Client: The target is the flagellar FliJ protein from Lachnospiraceae: MQKLLPSEQIAEFLDFLQECQSIYKTNIQEVWKYDKRQQDQLHDLEFAMDYKERCRIGTRVHNERLARRACKDQAEMTEEIAKFCSDKQNKQFLDKLKGLVERQRRAEEYLTGERHYNRRGGDAEC

The starting minibinder is: MSSFEELPEIIGRGENDPERIVLALDKAMAELVRKLLRKNGSSSEHLERFLRRLERRIAELERELS

Backbone model:
Amino acid sequence: MQKLLPSEQIAEFLDFLQECQSIYKTNIQEVWKYDKRQQDQLHDLEFAMDYKERCRIGTRVHNERLARRACKDQAEMTEEIAKFCSDKQNKQFLDKLKGLVERQRRAEEYLTGERHYNRRGGDAEC
Amino acid sequence: MSSFEELPEIIGRGENDPERIVLALDKAMAELVRKLLRKNGSSSEHLERFLRRLERRIAELERELS
Repeated sequence: MQKLLPSEQIAEFLDFLQECQSIYKTNIQEVWKYDKRQQDQLHDLEFAMDYKERCRIGTRVHNERLARRACKDQAEMTEEIAKFCSDKQNKQFLDKLKGLVERQRRAEEYLTGERHYNRRGGDAEC
Repeated sequence: MSSFEELPEIIGRGENDPERIVLALDKAMAELVRKLLRKNGSSSEHLERFLRRLERRIAELERELS
């Protein structure tokens, strides 16, 4: 496995936070969609023609409530990170880290021999 | 040990060494990943692999910085 440079390791932290934010947002939106579907299910139940249809609707409600629970659990697991990232002061801190990643990357490129050096006897790049 | 909320203070105290910054970030990530693994009640191979990598890097950095 390749070792990550310090700039890449700091960037990994930022990527992890962004993934947690994405998990939270996606799952909370799914919870909202399941809540809206529940209204449709109540309508379907009111107008169901027979016992078989009511049983089919009940099974669907059961399955969708389980799926909703899974989404809610995922959202709750990432909620504190999402709240941290949404706070204005923490956004400023994260922006400073983004700047640090870029400054560190440039320093790493300089130290690893990407410095400009022209030789008179050959091609310009070292 | 400190959570994600203490990171701005720790880093704001003037840490100028990228490796010490990475160490603080890795510890915060590892703490959260452990909480996620406990809360799920099931293992995720992806998260367990990530945690082992973080723990390995933390150990390496602590040796180098001691």

Consultant: All structures and binding changes here come from computer predictions, not measurements.

Client: What do Leu36Met and Asn40Ala do to the binder? Both old residues rest against target Met77.

Consultant: Together they are expected to help, so this candidate becomes the parent. Met36 keeps Met77 and reaches target Phe16 and Cys20, while Ala40 only grazes Met77. Flexible methionine may fill this greasy patch better, though neither change is tested alone.

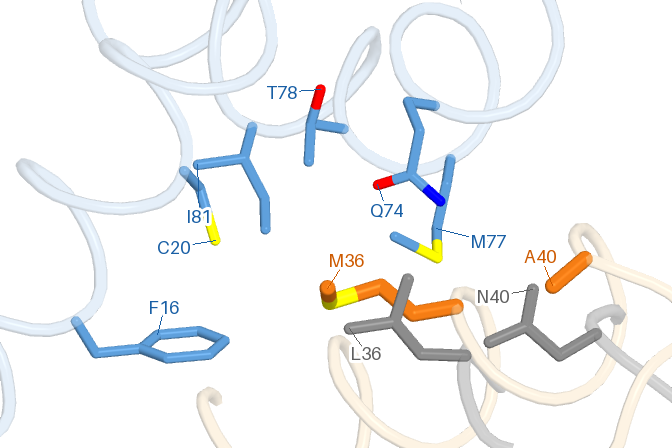
Leu36Met and Asn40Ala near target Phe16, Cys20 and Met77, with old side chains gray, new ones orange and target residues blue. The close-ups each come from a single predicted structure, whose polar contacts are dashed; the discussion ignores those that don't recur across predictions.

Client: And Leu7Ile? That leucine, in the binder's first helix, meets target Phe13 and Phe93.

Consultant: It is expected to hurt. Ile7 keeps Phe93 but loses Phe13, probably because branching nearer the backbone shifts its bulk away from that ring.

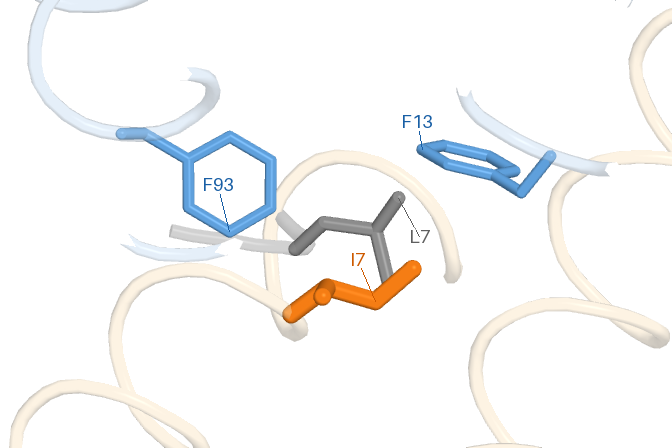
Leu7Ile beside target Phe13 and Phe93.

Client: Suppose we pair Ile21Trp with Met36Leu. Ile21 touches target Ile10 and Leu100; Met36 covers target Phe16, Cys20 and Met77.

Consultant: That is expected to hurt badly, and no reliable complex emerges. The starting design accommodates Leu36, so crowding by tryptophan is the likelier cause.

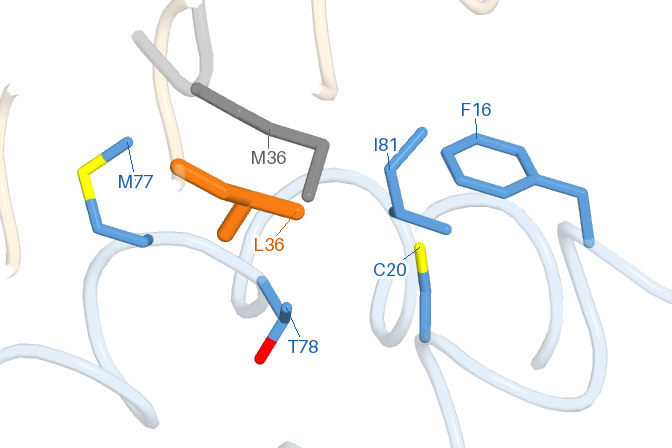
Met36Leu near target Phe16, Cys20 and Met77.

Client: What about Phe4Trp with Arg57Ser? Phe4 lies against target Phe13, Leu17 and Phe84. Arg57, in the third helix, touches target Gln9 and forms a salt bridge with Glu12.

Consultant: The pair is expected to hurt greatly, leaving the binder's placement uncertain. Tryptophan may be too large, and serine cannot make the bridge, but their effects are inseparable here.

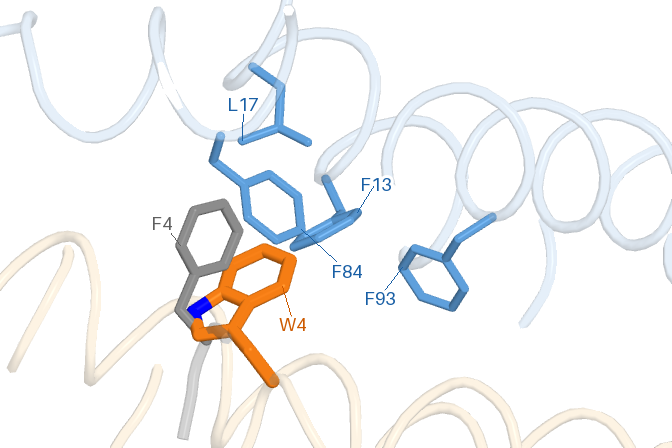
Phe4Trp among target Phe13, Leu17, Phe84 and Phe93.

Client: Take Phe4Met with Val22Ile. Phe4 has those same neighbors, and Val22 touches target Gln9.

Consultant: This candidate is expected to help and becomes the parent. Met4 preserves the phenylalanine's contacts, while Ile22 adds target Pro6 and Ile10. Binder Met1 also gains target Phe84, and binder Pro18 leaves Pro6. Isoleucine's extra carbon plausibly improves packing, although either change could be responsible.

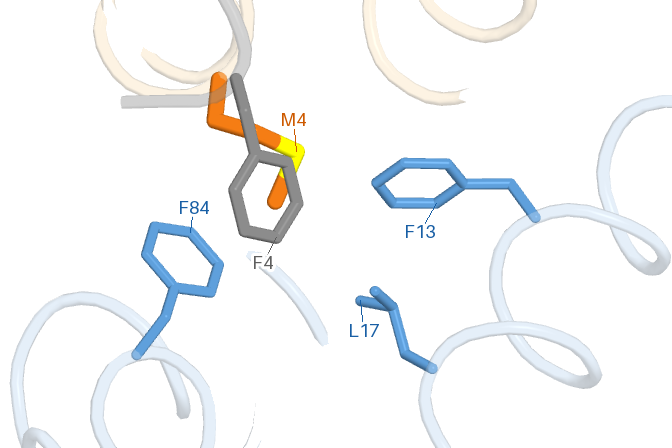
Phe4Met beside target Phe13, Leu17 and Phe84.

Client: How does Pro18Arg fare? The proline begins the second helix, against target Gln104.

Consultant: It is expected to hurt severely, with no trustworthy binding arrangement. Proline's compact, rigid ring may set up the helix start in a way a long, charged side chain cannot.

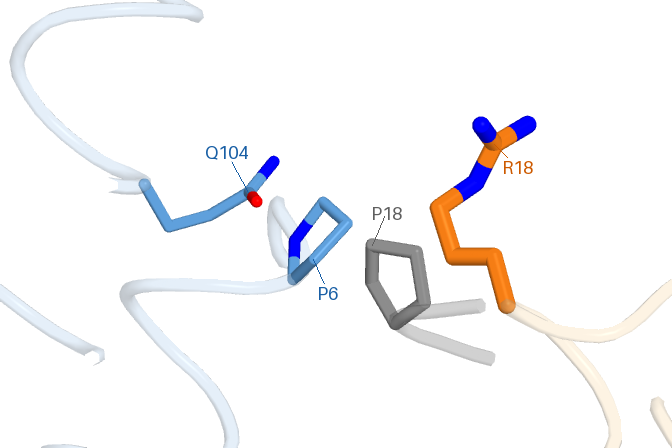
Pro18Arg near target Pro6 and Gln104.

Client: And Ser44His? That serine sits in a loop without any stable target contact.

Consultant: Binding is expected to stay about the same, so the parent stands. His44 brushes target Gln74, and binder Lys39 picks up target Met77. Such peripheral contacts probably bury too little to matter.

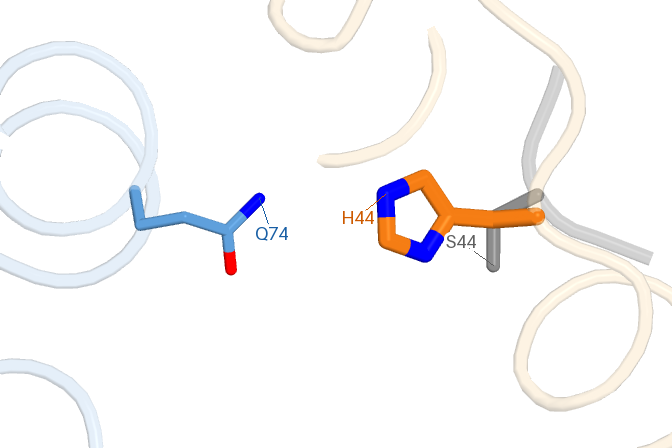
Ser44His near target Gln74.

Client: What happens with Met36His, where methionine meets target Phe16, Cys20 and Met77?

Consultant: It is expected to hurt a great deal, and the complex becomes uncertain. A rigid, polar ring probably suits this nonpolar patch less than methionine or leucine does.

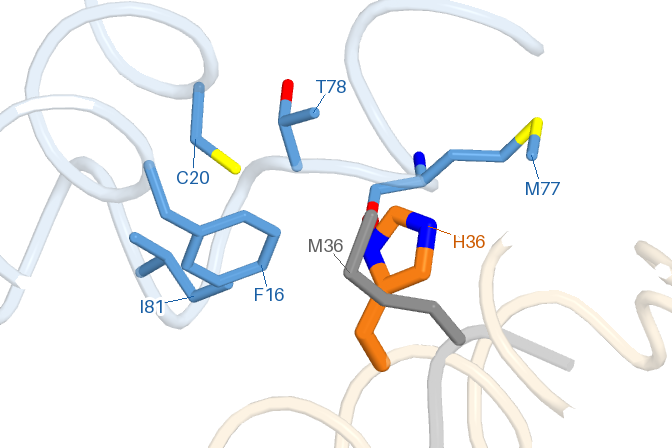
Met36His near target Phe16, Cys20 and Met77.

Client: Consider Met29Phe. This methionine, midway along the second helix, lies against target Phe13 and Phe16.

Consultant: The change is expected to hurt heavily, with no dependable placement. Methionine can bend around those rings, whereas another stiff ring may collide with them.

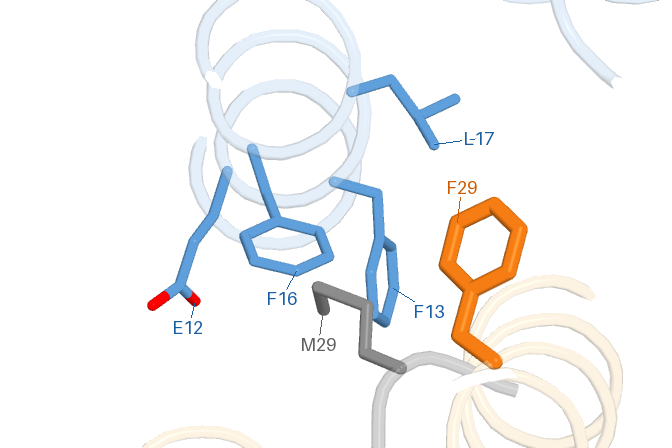
Met29Phe beside target Phe13 and Phe16.

Client: What of Pro18Asp with Arg57Lys? Pro18 touches target Gln104; Arg57 hydrogen-bonds to target Gln9 and pairs with Glu12.

Consultant: They are expected to hurt sharply, and the binder cannot be placed reliably. Lysine keeps the positive charge, though with fewer hydrogen-bonding options. Since Pro18Arg alone has a similar effect, I suspect the loss of proline.

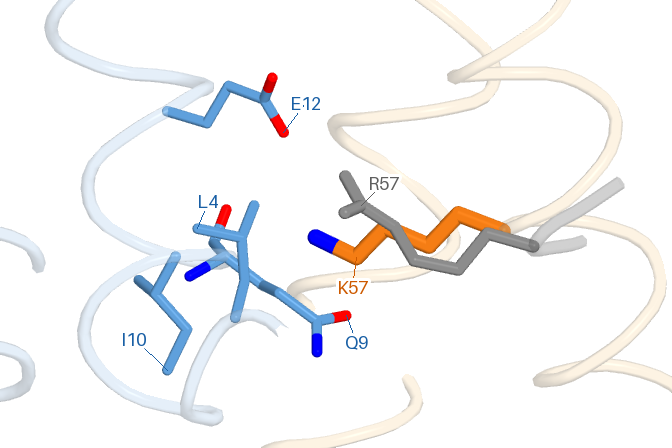
Arg57Lys, laid onto the parent's pose, near target Gln9 and Glu12.

Client: And Pro8Met, in the first helix, where proline touches target Phe93?

Consultant: This is expected to help, and it is carried forward. Met8 holds Phe93 and reaches target Phe84, which binder Met1 gives up. The longer side chain probably spans the rings better, and removing proline may also steady this helix.

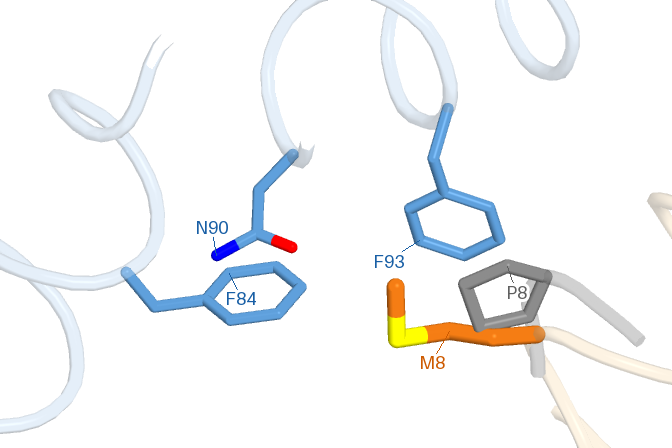
Pro8Met near target Phe84, Asn90 and Phe93.

Client: How about Met29Ile, at the methionine touching target Phe13 and Phe16?

Consultant: It is expected to hurt badly, giving no credible complex. Taken with Met29Phe, this suggests that hydrophobicity is not enough and the site needs a slim, flexible chain.

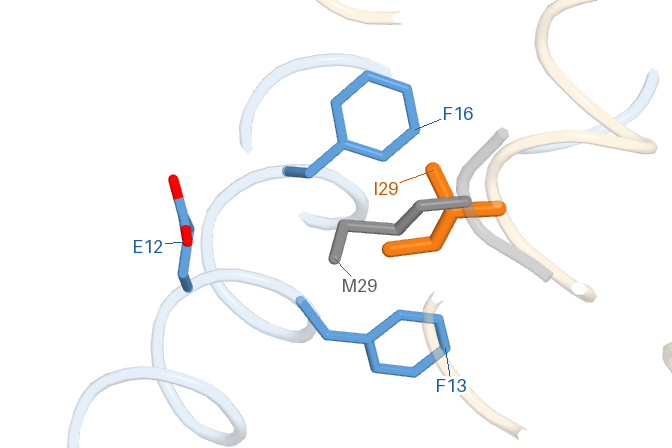
Met29Ile beside target Phe13 and Phe16.

Client: Next, Ile21Val with Lys39Pro. Ile21 contacts target Ile10 and Leu100, and Lys39 leans on target Met77.

Consultant: The combination is expected to hurt greatly. Val21 loses Ile10, Pro39 has no lasting target contact, and binder Lys35 loses its salt bridge to target Glu80. Valine may leave a gap, while proline may distort the end of the second helix.

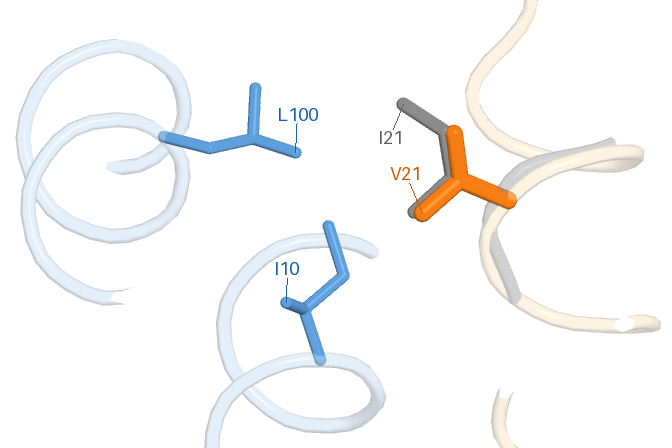
Ile21Val near target Ile10 and Leu100.

Client: What about Ile11Leu and Phe50Leu? Ile11 nestles against target Phe93, Lys96 and Leu97, and Phe50 against target Phe16.

Consultant: These are expected to hurt severely. Leu11 retains only Phe93, although Leu50 still meets Phe16 and binder Met36 gains target Ile81. Leucine may fit poorly at 11, but the smaller side chain at 50 could also contribute.

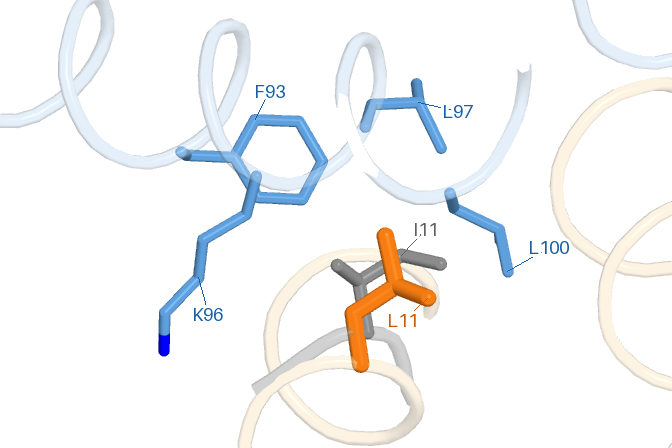
Ile11Leu near target Phe93, Lys96 and Leu97.

Client: Then Leu25Val with Arg57Ile? Leu25 meets target Ile10, Phe13 and Leu97; Arg57 touches target Gln9 and bridges to Glu12.

Consultant: Little difference is expected, and we keep the parent. Val25 loses Leu97, and Ile57 forfeits the bridge and only skims Gln9. Binder Pro18 shifts from target Gln104 to Pro6, and binder Met36 gains target Ile81. Those gains may compensate, but the contacts do not clearly explain the result. The bridge seems dispensable here.

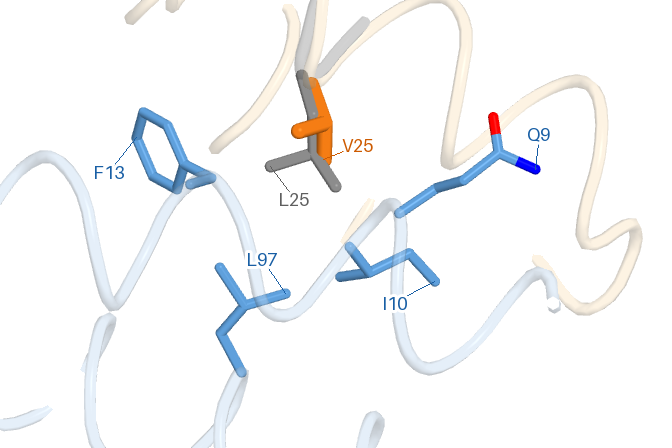
Leu25Val near target Ile10, Phe13 and Leu97.

Client: And Ile11Phe with Phe50Val? Again, Ile11 touches target Phe93, Lys96 and Leu97, while Phe50 touches target Phe16.

Consultant: This pair is expected to hurt. Phe11 keeps those neighbors and adds target Leu100, but Val50 loses steady contact and binder Pro18 leaves target Gln104. Uncovering Phe16 may outweigh any gain at 11.

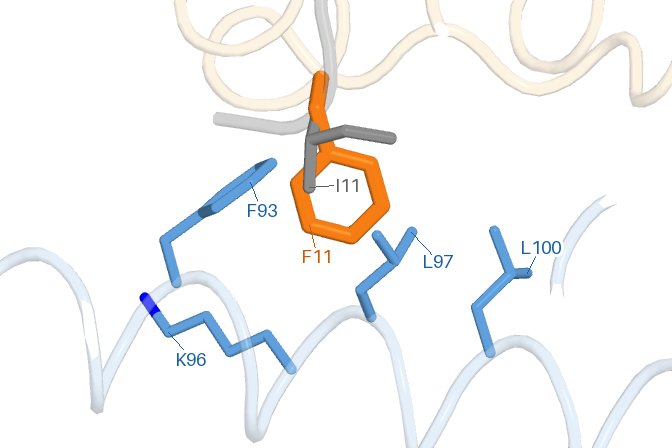
Ile11Phe among target Phe93, Lys96, Leu97 and Leu100.

Client: What do Leu47Ile and Arg57Glu do? Leu47 rests on target Met77, and Arg57 engages target Gln9 and Glu12.

Consultant: They are expected to hurt a great deal. Ile47 keeps Met77, but Glu57 loses the bridge and scarcely reaches Gln9. The other shifts, including binder Leu25 losing target Leu97, resemble those in the candidate with neutral Ile57. That points to repulsion between Glu57 and target Glu12, though Ile47 may share the blame.

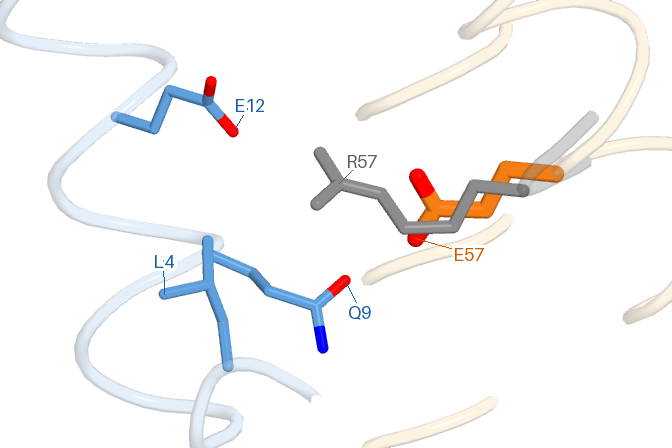
Arg57Glu near target Gln9 and Glu12.

Client: Suppose we combine Leu32Gly and Lys39Tyr. Leu32 sits against target Phe16 and Ile81, and Lys39 against target Met77.

Consultant: That is expected to hurt heavily. Tyr39 keeps Met77 and adds target Glu76, but Gly32 loses Phe16 and hardly touches Ile81. Glycine probably leaves a cavity and loosens the helix, although tyrosine's own effect is unknown.

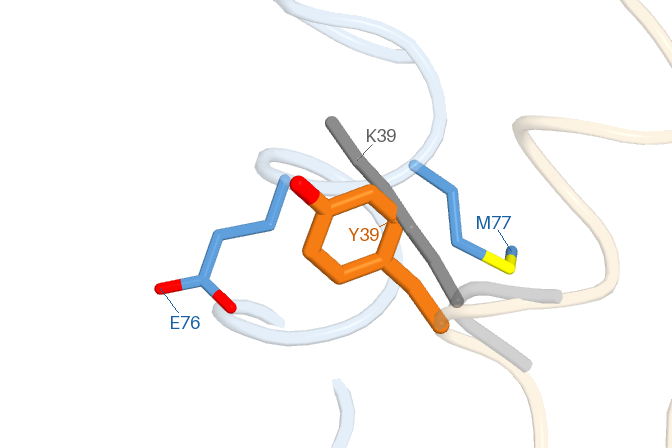
Lys39Tyr beside target Glu76 and Met77.

Client: And Leu25Phe with Leu32Tyr? Leu25 contacts target Ile10, Phe13 and Leu97; Leu32 contacts target Phe16 and Ile81.

Consultant: The pair is expected to hurt severely, with no convincing complex. Either ring, or both, may overfill the space that leucine occupies.

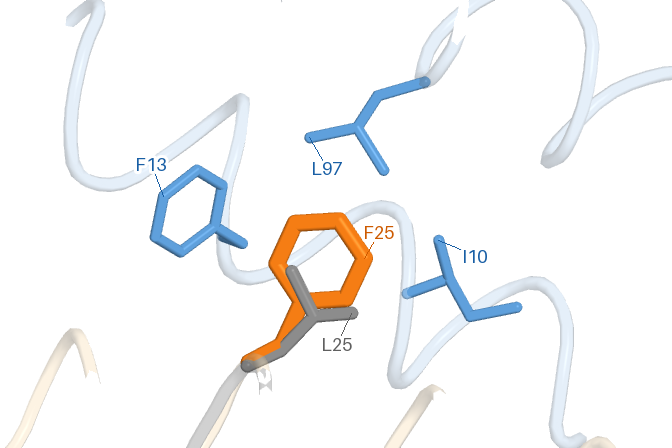
Leu25Phe, laid onto the parent's pose, near target Ile10, Phe13 and Leu97.

Client: Which design comes out best overall?

Consultant: The one carrying Phe4Met, Pro8Met, Val22Ile, Leu36Met and Asn40Ala. It has a confidently modelled interface and is predicted to bind far better than the start.

Its sequence is: MSSMEELMEIIGRGENDPERIILALDKAMAELVRKMLRKAGSSSEHLERFLRRLERRIAELERELS

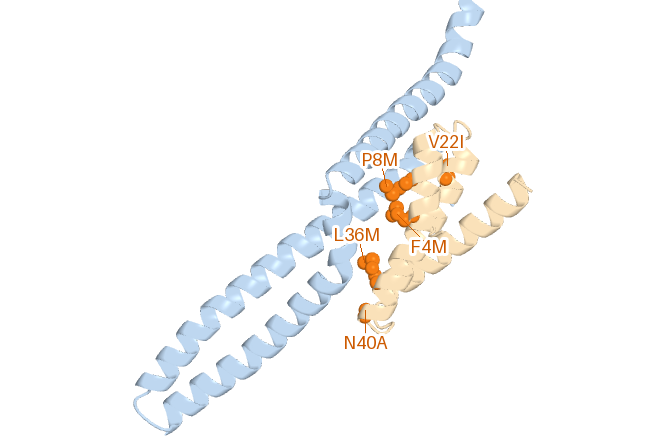
The final complex, with the target pale blue, the binder pale orange and side chains that differ from the start as orange spheres.

Client: So what does this target want from a binder?

Consultant: The predictions favor closely fitted, mostly aliphatic side chains over its hydrophobic helical face. In the binder's first helix, Met4, Leu7, Met8 and Ile11 cover target Phe13, Phe84, Phe93 and Leu97. In the second, Ile21, Ile22 and Leu25 surround target Ile10, while Met29, Leu32, Val33 and Met36 gather around target Phe16, joined by Phe50 from the third helix.

Single changes give the clearest support for the binder's flexible methionines at 8, 29 and 36, leucine at 7 and proline at 18. Preferences drawn from paired changes are less certain. At the edges, binder Arg53 and Arg57 pair with target Glu12, and binder Lys35 with target Glu80, although a neutral residue at 57 can be tolerated.

The predictions disfavor a polar ring at 36 and a branched or aromatic residue at 29. More tentatively, they argue against tryptophan at 4 or 21, added rings at 25 and 32, shrinking 21, 32 or 50, proline at 39, and a negative charge facing target Glu12.